# Fitting a nanobody to an Lrp/AsnC family regulator

A surface that mixes hydrophobic side chains with hydroxyl and backbone groups poses a double problem. A binder must shield the nonpolar parts from water without leaving the polar parts short of hydrogen bonds. Here that surface belongs to an Lrp/AsnC family transcriptional regulator from the TACK group of archaea.

Target sequence: MVEAFIFIVAEPNKIDKVGTEVRKIENVKEAYAVTGEFDIVIKVEAKDFSELSKVVKDKLLNIAGVVKTTTSVVIERY

Starting nanobody: EVQLVESGGGLVQPGGSLRLSCAASGFTSDNDIMSWVRQAPGKGLEWVSYIVEKYNYTNYADSVKGRFTISRDNSKNTLYLQMNSLRAEDTASYYCARFGIYYNAEIVWGQGTLVTVSS

In silico complex, binder last:
Amino acid sequence: MVEAFIFIVAEPNKIDKVGTEVRKIENVKEAYAVTGEFDIVIKVEAKDFSELSKVVKDKLLNIAGVVKTTTSVVIERY
Amino acid sequence: EVQLVESGGGLVQPGGSLRLSCAASGFTSDNDIMSWVRQAPGKGLEWVSYIVEKYNYTNYADSVKGRFTISRDNSKNTLYLQMNSLRAEDTASYYCARFGIYYNAEIVWGQGTLVTVSS
């Protein structure tokens, strides 16, 4: 089981569209529009790094309006 | 562009040891996740171990914990897997992989090296 936070930069006029579309992805457990350098932050769970990679490449990056993603894998909970 | 080349596989008896190496050419980040992944004959992929150098963090599958040790030598840009107390079920092709957090979750794979554990 791999947990990650994925930080998404979206085209300014498509943030809400991207937010709606990411919620449809089964791996996505939480989704938020945020202020700052990124527009949307999601928490995802995957079986392994291969599944995580496919979520990004085959699902997230195919959503119209997604400009780039950064994937932060969870290594420790406090 | 990153390329990964594994070496060190071979035939070993049960209870024996091997050390696998993965030489990386090209740029890798200390924030990348460097992994050893194996595929036994006729089976799916199993993530055996990974290391994140920036945090000196290592992780192991339960099946290998206590027997295998992952390490990285940054001066040589090389990833290692020390495999001790080998068992027949460790027989597999072992792959080095890089998961790049800054590269839209791209995985770069090596070619694999075969480990056979047999009497």
């Amino acid at each position: 089981m791999v947990e990650a936070f994925i930080f998404i930069v979206a085209e300014p006029n498509k943030i809400d569209k991207v937010g709606t579309e990411v919620r449809k992805i089964e791996n996505v457990k939480e989704a938020y529009a945020v202020t700052g350098e990124f527009d949307i932050v999601i928490k995802v769970e995957a079986k392994d790094f291969s599944e995580l990679s496919k979520v990004v490449k085959d699902k997230l990056l195919n959503i119209a309006g997604v400009v780039k993603t950064t994937t932060s894998v969870v290594i420790e909970r406090y | 562009e990153v390329q990964l080349v594994e070496s060190g596989g071979g035939l070993v008896q049960p209870g024996g040891s091997l050390r696998l190496s993965c030489a990386a050419s090209g740029f890798t980040s200390d924030n990348d996740i460097m992994s050893w992944v194996r595929q036994a004959p006729g089976k799916g992929l199993e993530w055996v171990s990974y290391i994140v150098e920036k945090y000196n963090y290592t992780n192991y599958a339960d099946s290998v914990k206590g027997r295998f040790t992952i390490s990285r030598d940054n001066s040589k840009n090389t990833l290692y897997l020390q495999m001790n107390s080998l068992r027949a079920e460790d027989t597999a092709s072992y792959y080095c992989a890089r998961f790049g957090i800054y590269y839209n979750a791209e995985i770069v794979w090596g070619q694999g090296t075969l480990v056979t554990v047999s009497s």

Numbering is sequential along each chain and follows no antibody convention. The target site joins a helical face, including F49, S53 and V56, to a strand spanning K68 to V73 and a loop bearing I75. Each candidate changes the current lead, the best binder so far, and replaces it only if predicted to be better. All structures and binding effects are computed estimates, untested by experiment.

## CDR2 and CDR3 around the site

Y50T is predicted to worsen binding greatly. In the current lead, this CDR2 tyrosine rests against target F49, whereas the threonine candidate cannot be placed reliably on the target. A short side chain probably cannot replace the broad aromatic surface.

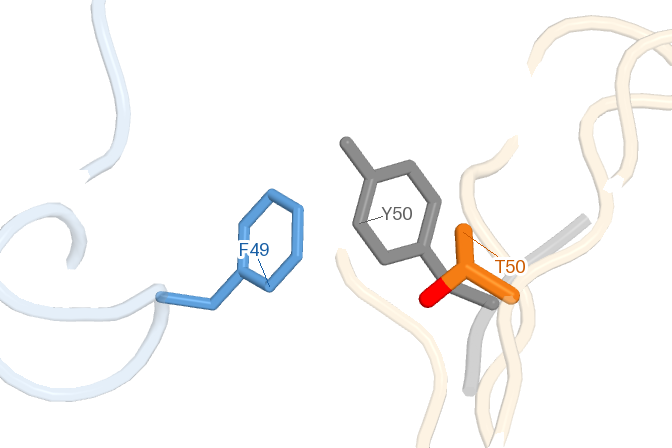
Y50T beside target F49, with the old side chain in gray, the new one in orange and the target in blue. Dashes in these pictures mark polar contacts in a single prediction; some don't hold up in repeat predictions, and the text doesn't count them.

For Y55R, the prediction is essentially unchanged binding, so the lead keeps its tyrosine. Both side chains contact target I75 from CDR2, which suggests that the hydrocarbon stem of arginine can stand in for the ring.

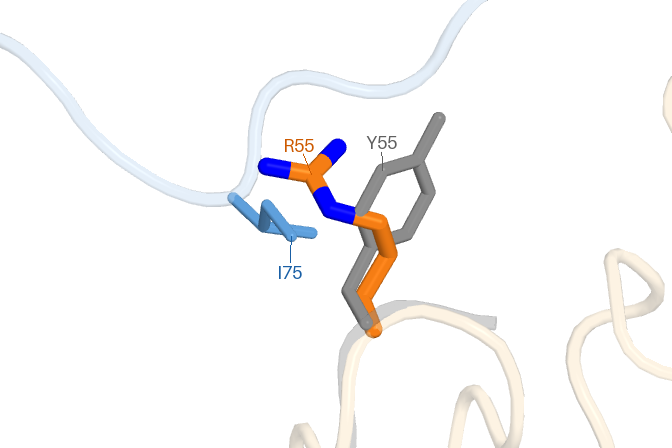
Y55R beside target I75.

After I101V+N104D in CDR3, the binder is expected to hold on about as tightly as the current lead, and neither change is kept. Binder I101 forms a backbone-to-backbone hydrogen bond with target T71, but V101 only grazes T70 and T71, and binder Y102 leaves T70. D104 keeps the contact with target L61 and a hydrogen bond to T69, while losing the bond to the T69 backbone. The contacts do not explain why these losses cost so little.

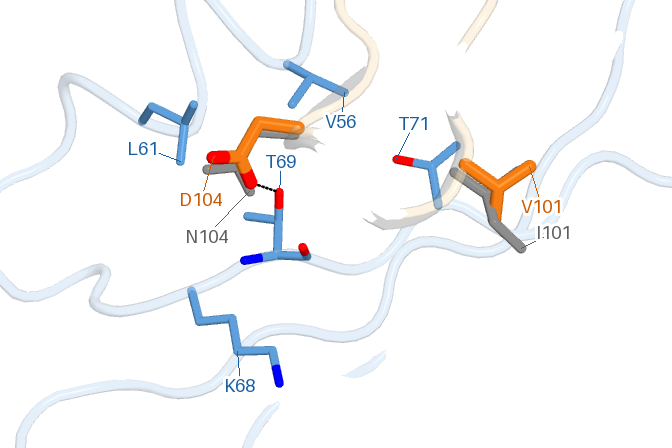
I101V+N104D near target L61, T69 and T71.

If you make Y57I in CDR2, predicted binding goes down. Tyrosine lies against target I75, which isoleucine scarcely reaches. Hydrophobic character alone seems insufficient without the length to cross the gap.

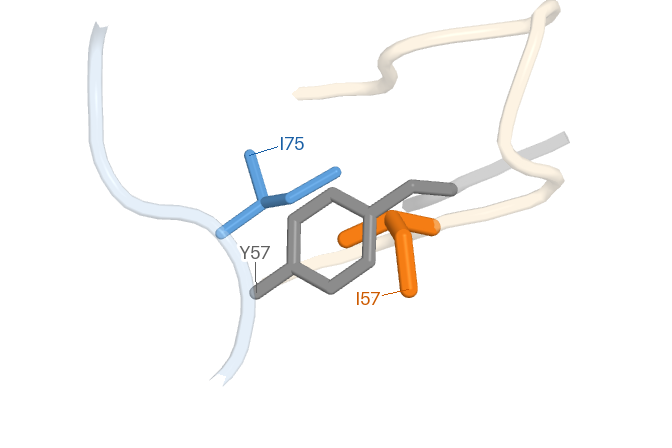
Y57I beside target I75.

## CDR3 between helix and strand

I101M+I107V greatly worsens predicted binding. In the lead, I101 pairs with the target strand at T71, and I107 lies over target F49 and S53. The candidate has no dependable bound arrangement, and the effects of the two changes cannot be separated.

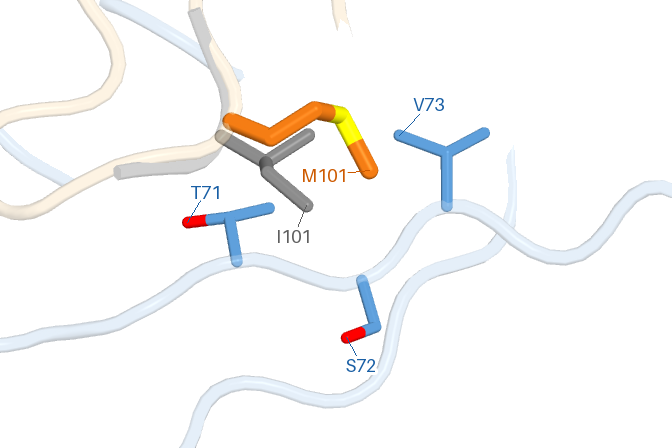
I101M near target T71, S72 and V73.

For I107N, the prediction is much weaker binding than the current lead's. No convincing complex emerges once the isoleucine facing target F49 and S53 is replaced. Asparagine is of roughly similar size, so its polar amide is the likely misfit beside the phenyl ring.

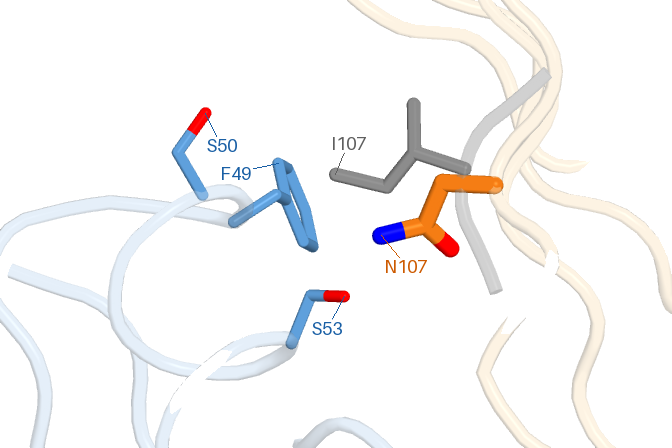
I107N laid onto the current lead's pose, with target F49, S50 and S53.

After F99W, the modelled binder holds on far more loosely than the current lead. Tryptophan meets the same target residues as phenylalanine, namely F49, L52, S53 and T71, and binder E106 gains a salt bridge to target K57. However, binder I101 loses both its backbone bond and its packing with T71, and Y102 parts from target T70. The larger ring may displace the rest of CDR3, at a cost the salt bridge does not repay.

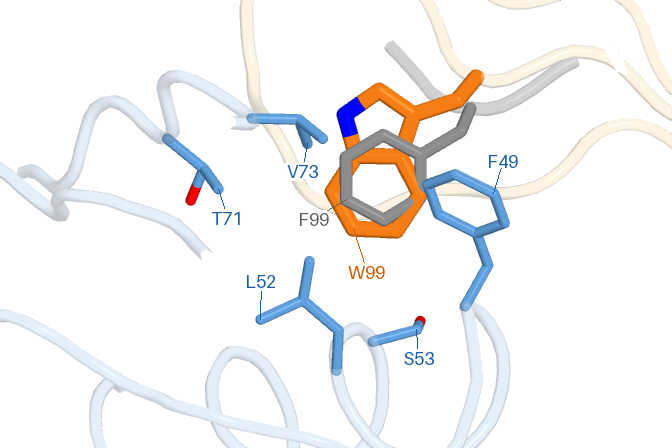
F99W among target F49, L52, S53, T71 and V73.

If you make I101G+N104D+A105D, predicted binding falls sharply, and no reliable complex remains. In the lead, these positions hydrogen-bond to target T71, T69 and S53, respectively, and A105 also nestles against target V56. Glycine may loosen the loop, while aspartate at 105 would put a charge beside a nonpolar side chain. N104D was tolerated earlier with I101V, but no single culprit is established.

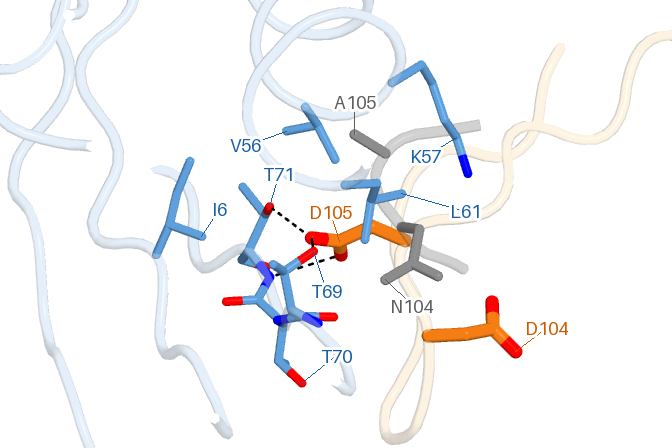
N104D+A105D near target V56, K57, L61 and T69.

Y57M+Y102L+I107L, spanning CDR2 and CDR3, worsens predicted binding. M57 preserves the contact with target I75, L102 gives up target T70, and L107 trades target F49 and S53 for S50. Binder F99 gains target V73, but I101 loses its bond and packing with T71. A weaker hold on the strand may contribute, although similar losses were tolerated with I101V+N104D.

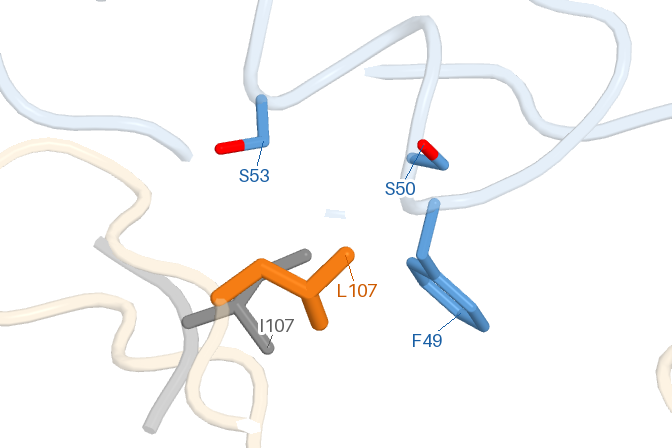
I107L beside target F49, S50 and S53.

## CDR1 beside F49 and V73

For I33P, the prediction is improved binding, and this candidate becomes the current lead. The CDR1 isoleucine touches target F49 and V73. Proline retains F49, while binder F99 takes up the contact with V73. Its compact ring restricts the backbone, which may steady CDR1 or leave room for neighbouring side chains to settle.

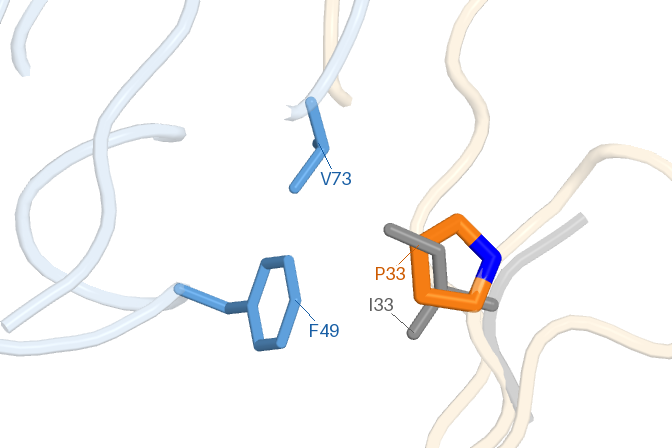
I33P beside target F49 and V73.

## The loops around the helical face

After I101V+Y103D+A105G, the binder is expected to hold on more tightly than the current lead, and all three changes carry forward. V101 this time preserves the backbone bond and packing with target T71. G105 keeps its backbone bond to target S53 but lacks alanine's packing against S53 and V56, and binder F99 releases V73. Position 103 makes no lasting target contact before or after. With no contact gained, the cause is unclear, though loop shape or surface charge may matter.

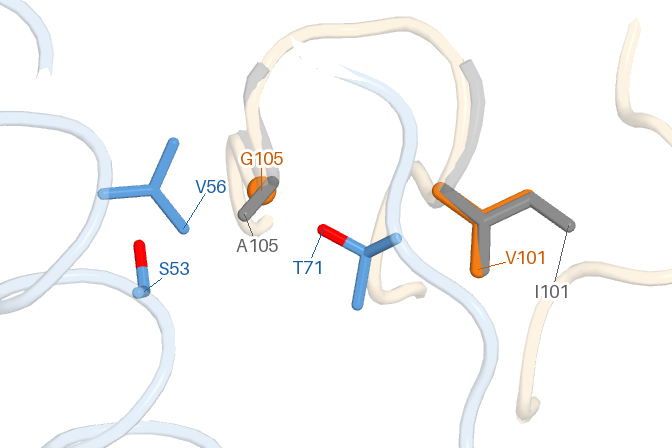
I101V+A105G near target S53, V56 and T71.

If you make F99V, predicted binding drops steeply. Phenylalanine links target F49, L52 and S53 on the helix to T71 on the strand, while the valine candidate finds no trustworthy placement. Taken with F99W, this suggests a space that valine underfills and tryptophan crowds.

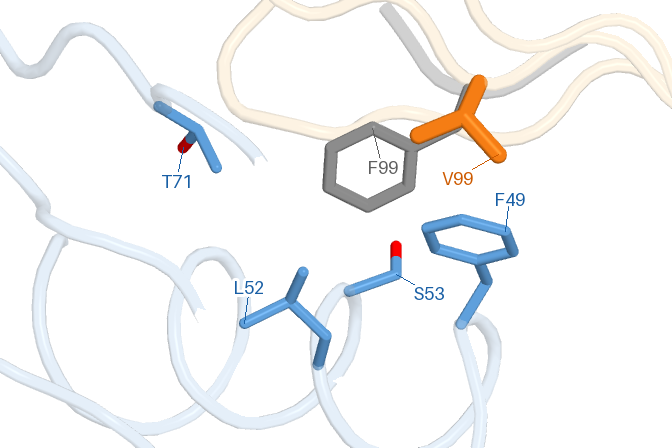
F99V among target F49, L52, S53 and T71.

G105M makes predicted binding much worse. Methionine keeps the backbone bond to target S53 and adds packing against L52, S53, V56 and T71. Meanwhile, binder F99 loses L52, S53 and T71. The two side chains apparently compete for one space, so the new contacts come at the expense of established ones.

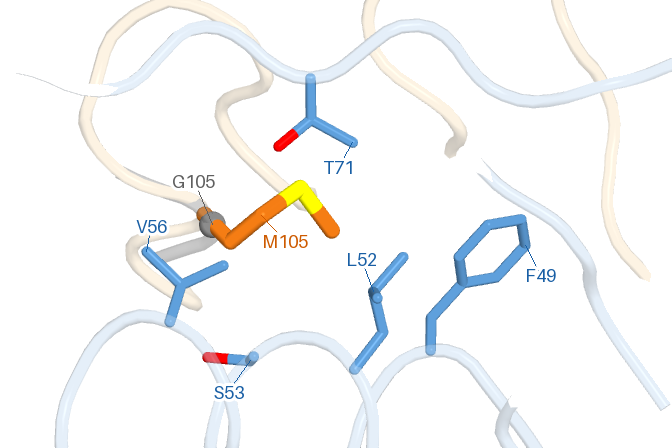
G105M among target L52, S53, V56 and T71.

For Y50N in CDR2, the prediction is weaker binding. Asparagine only brushes target F49, where tyrosine sat closely, and a new contact between binder P33 and target V73 does not compensate. As with threonine, a small polar group seems a poor substitute for the ring.

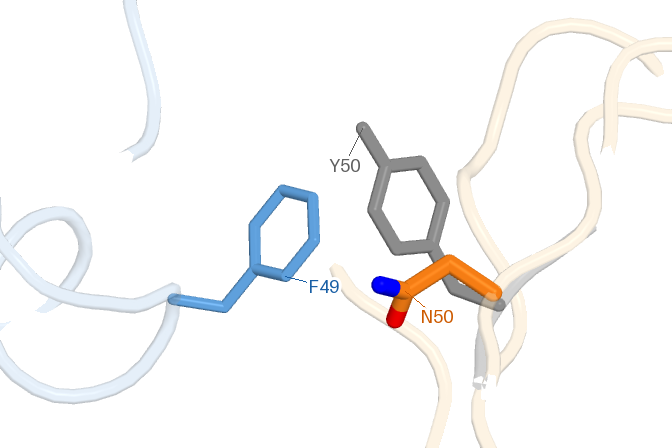
Y50N beside target F49.

After G105A+I107L, the modelled binder holds on more tightly, and the candidate becomes the current lead. Alanine keeps the backbone bond to target S53 and restores contact with V56, while leucine meets target S50 in place of F49 and S53. A methyl group plausibly fills space without disturbing binder F99, but neither change is tested alone.

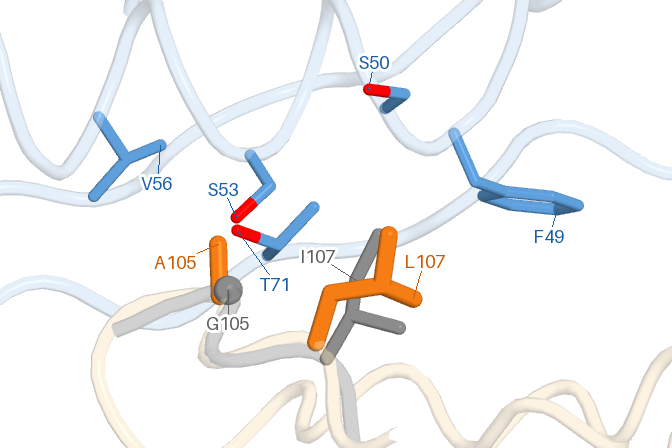
G105A+I107L near target F49, S50, S53 and V56.

If you make E53P+E106D, predicted binding falls far below that of the current lead, and the complex becomes uncertain. In the lead, binder E53 in CDR2 has no persistent target contact, and E106 in CDR3 only skims target S53 and K57, so direct contacts explain little. Proline might distort CDR2, or the shorter acid might unsettle CDR3.

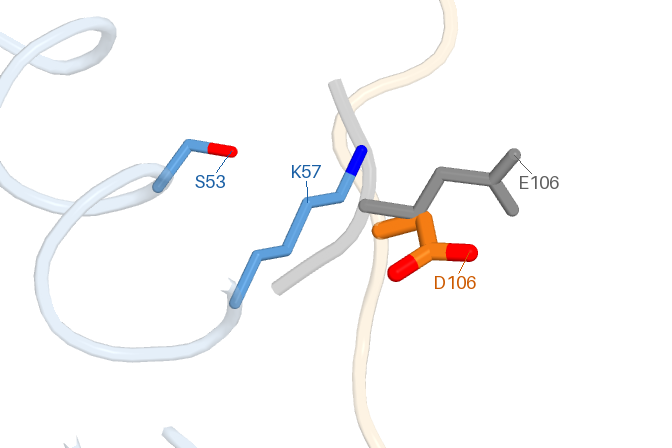
E106D near target S53 and K57.

## The interface as a whole

The best design is the lead obtained with G105A+I107L, which is predicted to bind far better than the starting nanobody and has a confidently modelled interface. Its net changes are I33P+I101V+Y103D+I107L, since position 105 has returned to alanine.

Final nanobody: EVQLVESGGGLVQPGGSLRLSCAASGFTSDNDPMSWVRQAPGKGLEWVSYIVEKYNYTNYADSVKGRFTISRDNSKNTLYLQMNSLRAEDTASYYCARFGVYDNAELVWGQGTLVTVSS

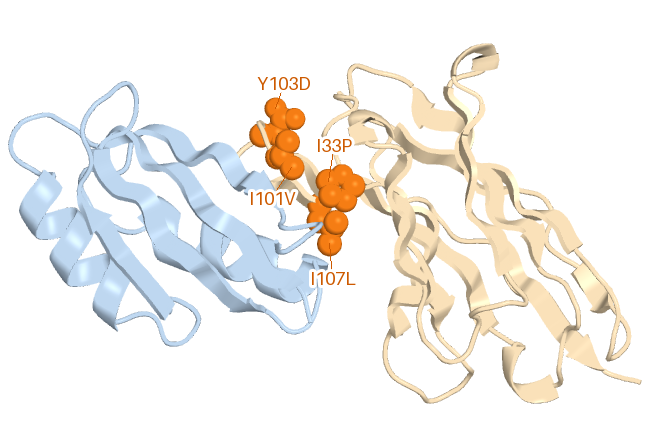
The final complex, with the target in pale blue, the binder in pale orange and the side chains that differ from the start as orange spheres.

The predictions favor a binder that surrounds target F49 with rings: tyrosine at 50, phenylalanine at 99 and proline at 33, alongside framework W47, which is never varied. Near target I75, binder position 57 appears to need the reach of tyrosine, while 55 also accepts arginine.

Along the strand, the favored designs use valine or isoleucine at 101 with a backbone bond to target T71, Y102 against target T70, and N104 hydrogen-bonded to target T69. Along the helix, they keep position 105 small, as alanine or glycine bonded through the backbone to target S53, and place leucine or isoleucine at 107.

The predictions argue against small polar residues at 50, a larger or smaller side chain at 99, bulk at 105 and a polar amide at 107. They favor added contact only where it leaves binder F99 seated between helix and strand.